Nanobody substitutions at a surface of Sphingomonas NlpE

Target, the copper resistance protein NlpE from Sphingomonas (possibly a single domain of it): MIRPGLMLAALLMAPAPAMAEPQGLPGHYYLSGMTEVGSELLLRGDGRYRWMLAYGALDLAVEGSWTRSGDMLTLVADPGTLAEDGMESIFARMVLRIEHDGALVPTENLRGAYRKAP

Starting binder, a 118-residue nanobody: QVQLQESGGGLVQPGGSLRLSCIASGRLSSVLLLGWFRQVPGKERTFVSGIDNKDDDTYYVNSVKGRFTISRDRAKNTVYLQMNSLKPEDTAVYYCAAIDLKRNTEYWGQGTQVTVSS

A model of the two together, with the target as the first chain:
Amino acid sequence: MIRPGLMLAALLMAPAPAMAEPQGLPGHYYLSGMTEVGSELLLRGDGRYRWMLAYGALDLAVEGSWTRSGDMLTLVADPGTLAEDGMESIFARMVLRIEHDGALVPTENLRGAYRKAP
Amino acid sequence: QVQLQESGGGLVQPGGSLRLSCIASGRLSSVLLLGWFRQVPGKERTFVSGIDNKDDDTYYVNSVKGRFTISRDRAKNTVYLQMNSLKPEDTAVYYCAAIDLKRNTEYWGQGTQVTVSS
């Protein structure tokens, strides 16, 4: 026999799963291992980041969203935070390796490692 | 380890054109940006235009977009800045630069004067 069920309005798309906040990464990091380079990375628990670099003639700042996949951290700039074709766009996407000690090591363009402030 | 030599500056009237050239030599493999900065006396050098050394993407400060064009001839290791519709506020010493963040070094040419006046 068939039991008539209530219509299930299982439409819709489950909304994207609520993103869990990445554990252990949020914090304020400073670049070490490069002489005379000032660079800071702020990772917020809400998935936002801010980044800056001061070195010689470079004075750059970028902000956007970060995500983690395994031991890789990816930073992607918000489109509205960069001048169109401005030099900051070189850093519109940054990928860093997350080391076991918590250091964040850039995979391109920079040497050294970002470490949380003491 | 990188040497840069500019040429092409001079005196022009408003609305005129100049083409700057920069011959680069040495080890360029880790250079991030090849490009042009300019300096007005009493002020800091500021970015004008650059080429990402890896993919040849080009970048410009907003005030020169549409008037200046950067280009590169890899076979000659030469970077060009075509400057059209020149304005008095473009008057400055123009420096070719190679920025190498992996080697923590900026390389600069000697500078070439561009003067735009009636």
């Amino acid at each position: 026999m068939i039991r008539p069920g209530l219509m299930l309005a299982a439409l819709l798309m489950a909304p994207a799963p609520a993103m869990a906040e990445p554990q252990g990464l949020p914090g304020h990091y400073y670049l070490s291992g490069m002489t005379e380079v000032g660079s800071e990375l702020l990772l917020r628990g809400d998935g936002r980041y801010r980044w800056m670099l001061a070195y010689g003639a470079l004075d750059l700042a970028v902000e956007g969203s970060w995500t983690r996949s395994g031991d890789m951290l990816t930073l992607v700039a918000d489109p509205g935070t960069l001048a169109e074709d401005g030099m900051e766009s070189i850093f519109a996407r940054m990928v860093l390796r997350i080391e076991h000690d918590g250091a964040l090591v850039p995979t391109e363009n920079l040497r050294g490692a970002y470490r949380k402030a003491p | 380890q990188v040497q840069l030599q500019e040429s092409g500056g001079g005196l022009v009237q408003p609305g005129g054109s100049l083409r700057l050239s920069c011959i680069a030599s040495g080890r360029l493999s880790s250079v991030l940006l090849l490009g042009w900065f300019r300096q007005v006396p009493g002020k800091e050098r500021t970015f004008v235009s650059g080429i990402d050394n890896k993919d040849d993407d080009t970048y410009y400060v907003n005030s020169v977009k549409g008037r200046f064009t950067i280009s590169r001839d890899r076979a000659k290791n030469t970077v060009y800045l075509q400057m059209n519709s020149l304005k008095p506020e473009d008057t400055a010493v123009y420096y070719c630069a190679a920025i190498d963040l992996k080697r923590n070094t900026e390389y600069w040419g000697q500078g070439t004067q561009v003067t735009v006046s009636s």

The site on the target combines strand residues Tyr55 and Leu58, a nonpolar helical face of Met87, Ile90 and Phe91, and loops carrying Met34, Thr35, Ala57 and Glu108 through Arg111. The binder meets the helix mainly with CDR1 and CDR2, and the strand residues with CDR3. Numbering runs sequentially along each chain and follows no antibody scheme. All structures and outcomes here are a model's predictions, and none is a laboratory measurement.

The first mutant changes binder Tyr59 to Leu in CDR2. The tyrosine lies across target Asp85, Gly86, Met87, Ser89 and Ile90. The substitution is expected to help, and this mutant becomes the running best. Leucine touches only target Ile90, which binder Leu33 now reaches too, while binder Lys102 leaves target Glu108. A compact nonpolar cluster around Ile90 may be worth more than the broad footprint of a hydroxyl-bearing ring.

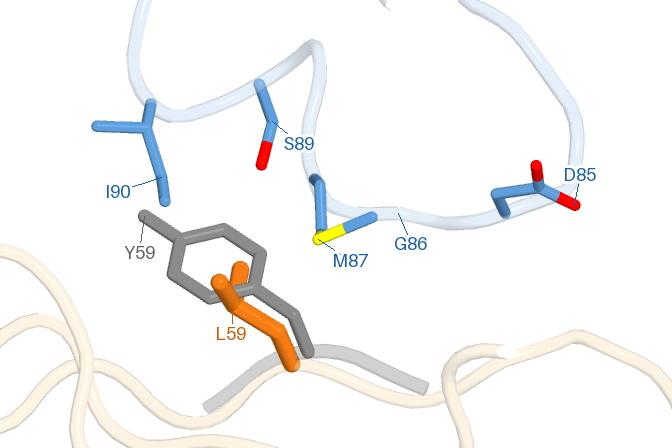
Binder Tyr59 to Leu, with the old side chain in gray, the new one in orange, and target Asp85, Gly86, Met87, Ser89 and Ile90 in blue. Only one of the repeated predictions is pictured each time, with dashes for its possible hydrogen bonds; the text counts only contacts that most of the models share.

Binder Leu59 to Val is paired with Leu101 to Ser. Leu59 rests on target Ile90, while Leu101, in CDR3, sits among target Tyr55, Leu58 and Leu110. The pair is predicted to be strongly deleterious, so both leucines stay. The model cannot place this binder reliably. Shortening both side chains plausibly empties two nonpolar contacts, but their effects cannot be separated.

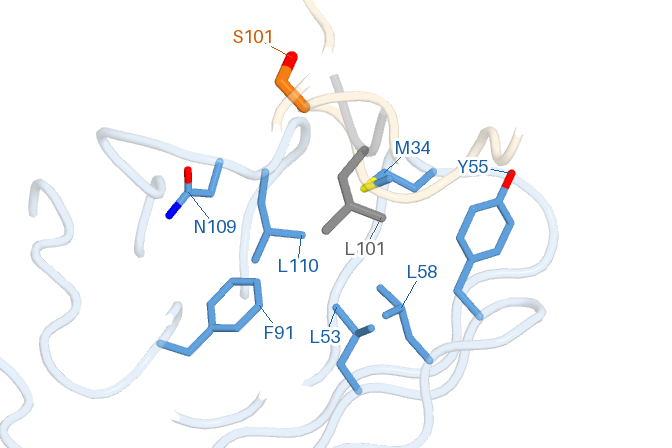
Binder Leu101 to Ser, overlaid on the earlier design's pose, amid target residues including Tyr55, Leu58, Phe91 and Leu110.

Binder Leu59 to Thr, on its own, alters the same contact with target Ile90. By the model, this mutant is far less likely to bind than the running best, and it is dropped. No dependable complex emerges. Threonine is short, polar and branched near the backbone, so it probably covers the target's isoleucine poorly.

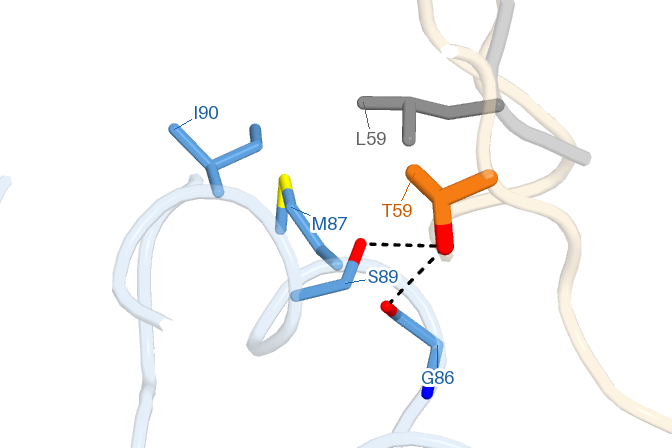
Binder Leu59 to Thr, with target Gly86, Met87, Ser89 and Ile90.

In CDR3, binder Lys102 to Met comes with Arg103 to Gln. The lysine leans on target Asn109 and hydrogen-bonds through its backbone to target Arg111; binder Arg103 has no consistent partner. Together they are expected to enhance affinity, and both enter the running best. Met102 lies along target Asn109, Leu110 and Arg111, and binder Leu101 gains a backbone-to-backbone hydrogen bond with Arg111. Gln103 still makes no lasting contact. Better nonpolar packing and less positive charge near the target's arginine could each contribute, so neither substitution can take sole credit.

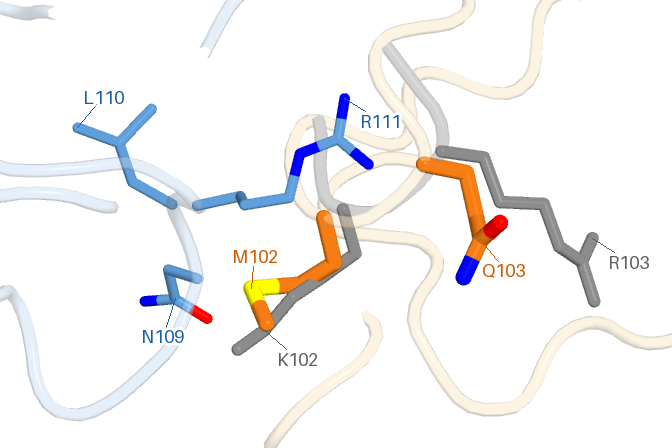
Binder Lys102 to Met and Arg103 to Gln, with target Asn109, Leu110 and Arg111.

Binder Asp52 to Tyr replaces a CDR2 residue that touches target Ile90. It is expected to hurt badly, and the aspartate is kept. The tyrosine still touches Ile90 and adds packing and a hydrogen bond with target Asn109, while binder Asn104 gains packing against target Tyr55. These added contacts do not explain the result, though the ring may be too bulky for the space.

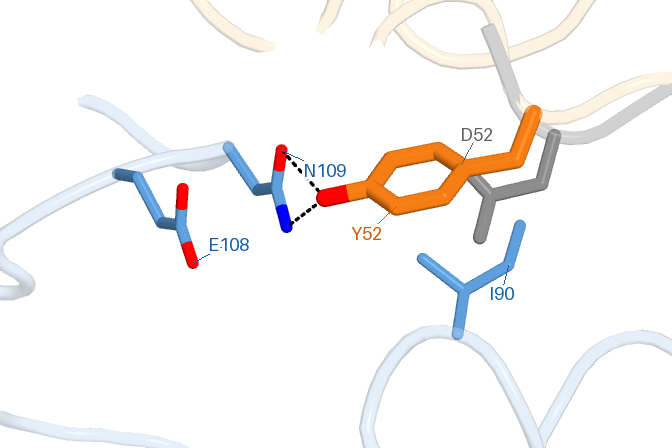
Binder Asp52 to Tyr, with target Ile90, Glu108 and Asn109.

Binder Leu33 to Trp falls in CDR1, where the leucine spans target Met87 and Ile90. The model makes this mutant much less likely to bind, and the running best stands. There is no trustworthy arrangement to inspect. The likely difficulty is size, with an indole unable to fit where leucine meets the helix.

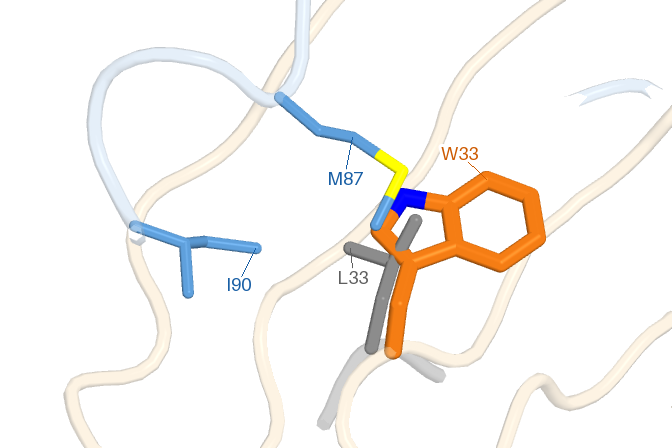
Binder Leu33 to Trp, with target Met87 and Ile90.

One residue over, binder Leu32 to Gln changes a side chain that contacts target Ile90, Phe91 and Asn109. A large reduction in affinity is predicted, so Leu32 remains. Glutamine keeps only Asn109. Binder Leu101 picks up target Phe91 but loses its backbone bond to target Arg111, and binder Asn104 leaves target Met34 and trades a hydrogen bond with target Tyr55 for packing. A polar amide seems ill suited to the oily helical face, and the disturbance appears to spread into CDR3.

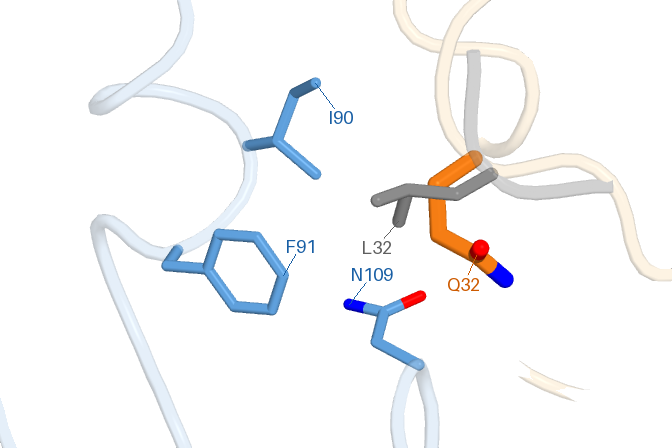
Binder Leu32 to Gln, with target Ile90, Phe91 and Asn109.

Binder Asn104 to Asp swaps an amide for a carboxylate in CDR3. The asparagine touches target Met34 and hydrogen-bonds to the backbone of target Thr35, and it bonds to target Tyr55 through both backbone and side chain. The substitution is predicted to be deleterious and is not adopted. Aspartate makes the same contacts, which leaves the loss unexplained. The cost may lie in partly burying a negative charge near target Glu36.

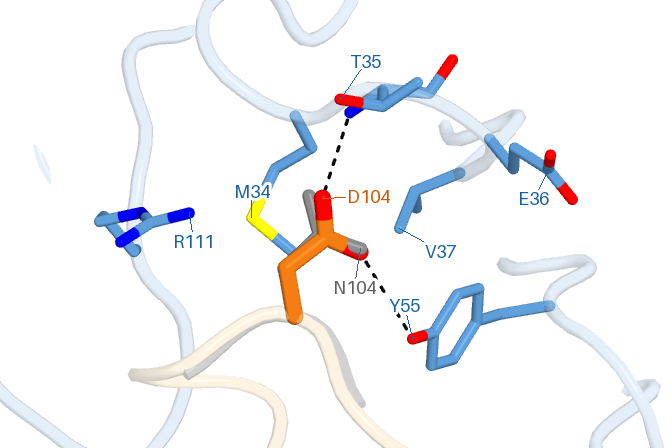
Binder Asn104 to Asp, with target Met34, Thr35, Glu36, Val37, Tyr55 and Arg111.

Binder Ile99 to Leu moves the branch point of a CDR3 side chain that sits against target Leu58. This is expected to hurt considerably, and Ile99 stays. Leucine still reaches Leu58, but contacts shift elsewhere. Binder Leu59 and Tyr60 engage target Asp85, binder Leu33 loses target Ile90, and binder Asn104 exchanges a hydrogen bond with target Tyr55 for one with target Thr35. Isoleucine's shape may help set how the whole binder is seated.

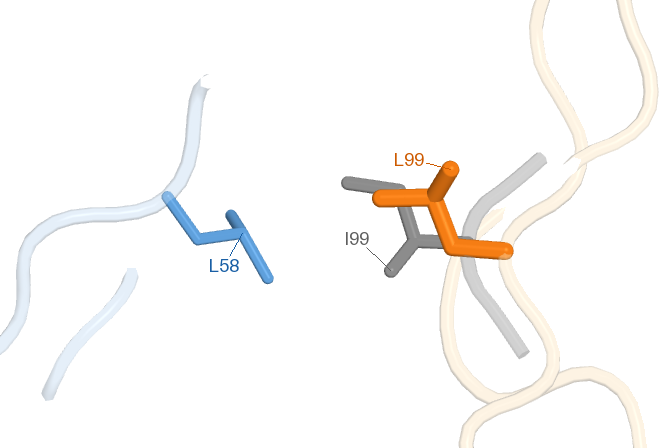
Binder Ile99 to Leu, with target Leu58.

Binder Leu59 to Phe puts a ring back where leucine touches only target Ile90. The change is predicted to be neutral, and the running best keeps leucine. Phenylalanine covers target Asp85, Gly86, Met87 and Ile90, and hydrogen bonds form from binder Lys54 to target Asn109 and from binder Tyr60 to target Asp85. The wider footprint brings no evident benefit. Taken with tyrosine and threonine, this suggests that the position prefers a fairly large side chain without a hydroxyl.

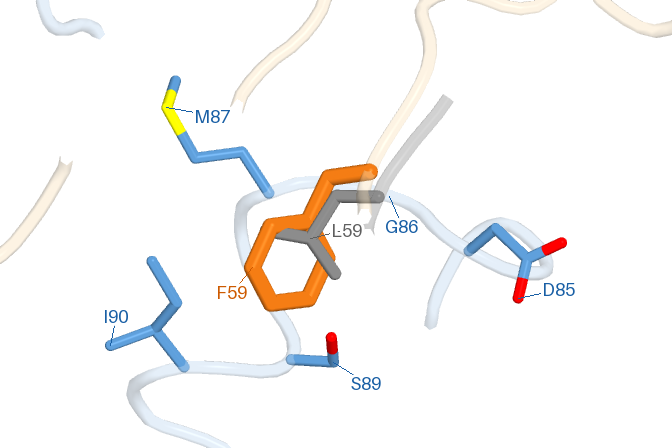
Binder Leu59 to Phe, with target Asp85, Gly86, Met87, Ser89 and Ile90.

Binder Glu106 to Ile lies late in CDR3, where the glutamate rests on target Tyr55 and Gly56 and hydrogen-bonds to the backbone of target Ala57. The mutant is more likely to bind, by the model, and becomes the running best. Isoleucine settles against target Tyr55 and Leu58, and binder Ile99 extends to target Met87. Binder Leu32 loses target Phe91, and binder Thr105 loses its backbone bond to Tyr55. Replacing a charge with hydrocarbon beside this nonpolar patch apparently outweighs those losses.

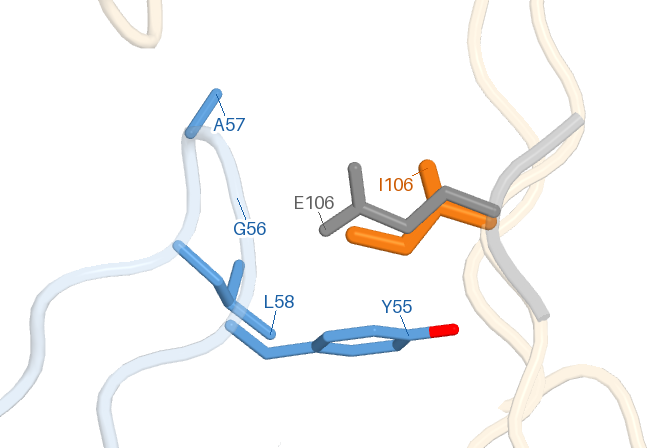
Binder Glu106 to Ile, with target Tyr55, Gly56, Ala57 and Leu58.

Binder Met102 to His is combined with Gln103 to Asp. In the running best, the methionine lies on target Asn109 and Leu110, and the glutamine only grazes target Arg111. The combination is expected to reduce affinity sharply and is set aside. The model finds no convincing placement. Histidine may be a poor stand-in for a flexible nonpolar chain, or aspartate may disturb the loop; this mutant cannot tell the two apart.

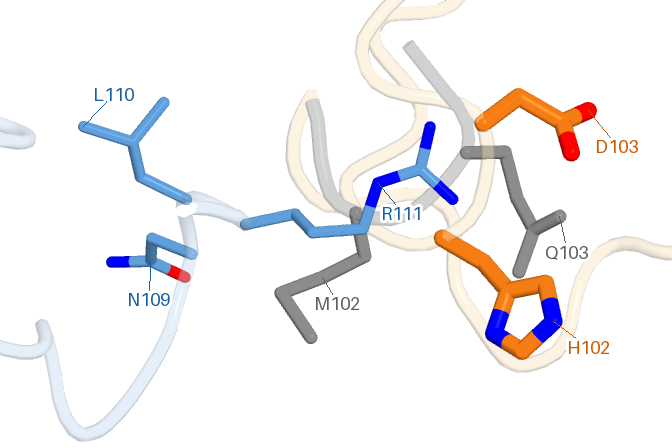
Binder Met102 to His and Gln103 to Asp, overlaid on the earlier design's pose, with target Asn109, Leu110 and Arg111.

Binder Met102 to Ser comes with Asn104 to Ser. The methionine covers target Asn109 and Leu110, while the asparagine engages target Met34, Thr35 and Tyr55. The prediction is strongly deleterious, and neither is carried forward. Ser102 touches only target Arg111. Ser104 keeps the bonds involving backbone but loses Met34 and the side-chain bond to Tyr55. Binder Leu101 also loses its backbone bond to Arg111, though binder Phe37 gains target Leu58. One or both serines are probably too short for their sites.

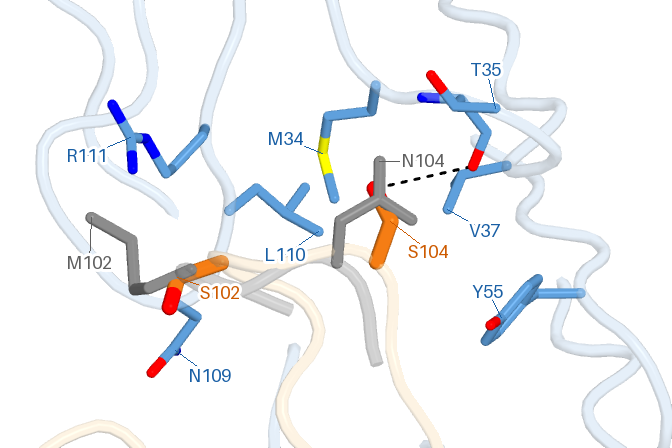
Binder Met102 to Ser and Asn104 to Ser, amid target residues including Met34, Thr35, Tyr55, Leu110 and Arg111.

Binder Ile99 to Leu returns, now with Ile106 in place and Ile99 touching both target Leu58 and Met87. Binding again becomes far less likely in the model, and Ile99 is retained. Leucine holds Leu58 but misses Met87. The same outcome in two backgrounds suggests that shape matters here as well as hydrophobicity.

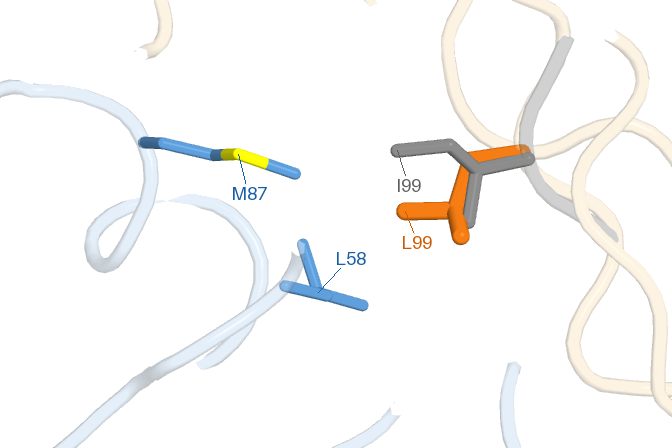
Binder Ile99 to Leu, with target Leu58 and Met87.

Binder Ile106 to Arg replaces the side chain lying on target Tyr55 and Leu58. It is expected to hurt greatly, leaving the running best unchanged. Arginine keeps Tyr55 and forms a salt bridge with target Glu36, but gives up Leu58. Despite some gains elsewhere, binder Ile99 loses target Met87 and binder Trp108 loses target Ala57. The ion pair seemingly cannot repay the lost nonpolar packing.

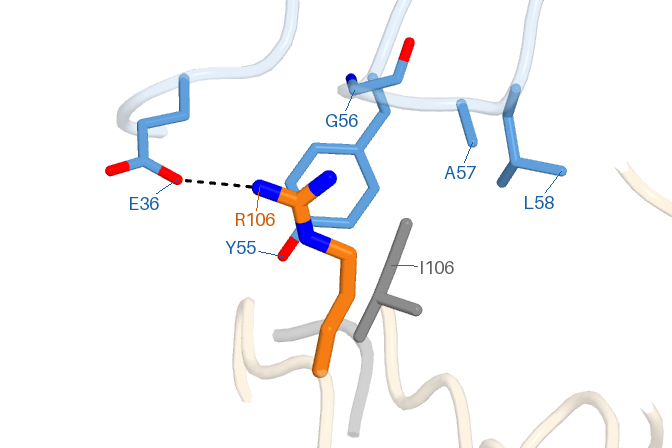
Binder Ile106 to Arg, with target Glu36, Tyr55, Gly56, Ala57 and Leu58.

Binder Thr105 to Tyr enlarges a CDR3 residue that only brushes target Tyr55. The substitution is predicted to be highly deleterious, and threonine stays. Tyrosine makes the same marginal contact, while binder Leu32 regains target Phe91 and binder Asn104 loses a hydrogen bond to Tyr55. These small shifts hardly account for so large a drop; threonine may instead support the loop's conformation.

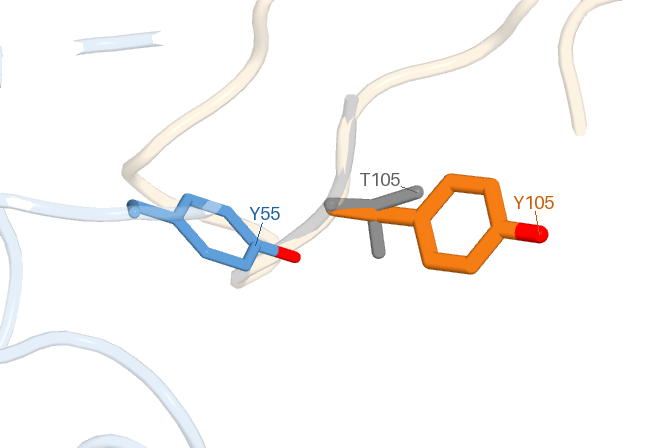
Binder Thr105 to Tyr, with target Tyr55.

The overall best binder carries Tyr59 to Leu, Lys102 to Met, Arg103 to Gln and Glu106 to Ile. By the model it is far more likely to bind than the start, and its interface is predicted with confidence.

Final binder: QVQLQESGGGLVQPGGSLRLSCIASGRLSSVLLLGWFRQVPGKERTFVSGIDNKDDDTLYVNSVKGRFTISRDRAKNTVYLQMNSLKPEDTAVYYCAAIDLMQNTIYWGQGTQVTVSS

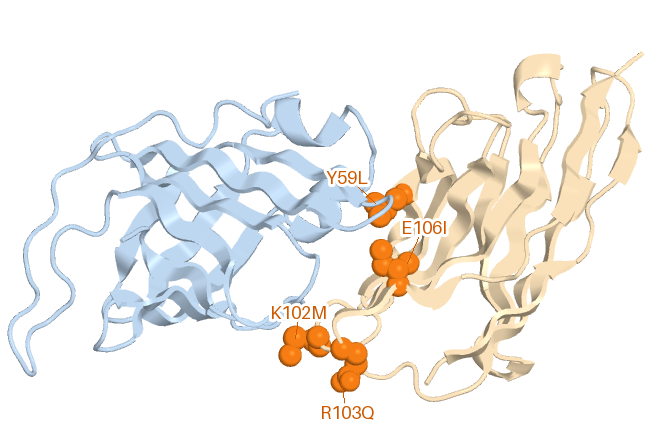
The whole final complex, with the target in pale blue, the binder in pale orange and the side chains that differ from the start as orange spheres.

For this target, the predictions favor closely fitted nonpolar side chains. Binder Leu32, Leu33 and Leu59 gather around target Ile90, with phenylalanine an equal alternative at 59. Binder Ile99, Leu101 and Ile106 together cover target Tyr55 and Leu58, and isoleucine is preferred over leucine at 99 and over either charged residue tried at 106. The binder's framework contributes Phe37 and Trp108 on target Ala57, and Phe47 on target Met87, though none of these is tested.

Along the target loop from Asn109 to Arg111, the predictions favor binder Met102 and Gln103 as a pair, with a backbone hydrogen bond from Leu101, next to an untested salt bridge between binder Lys54 and target Glu108. They also favor a neutral amide at binder position 104, tying target Thr35 and Tyr55 to CDR3. They argue against polar or shortened side chains on the nonpolar patches, against large aromatic rings at binder positions 33, 52 and 105, and against trading nonpolar fit for an extra hydrogen bond or salt bridge.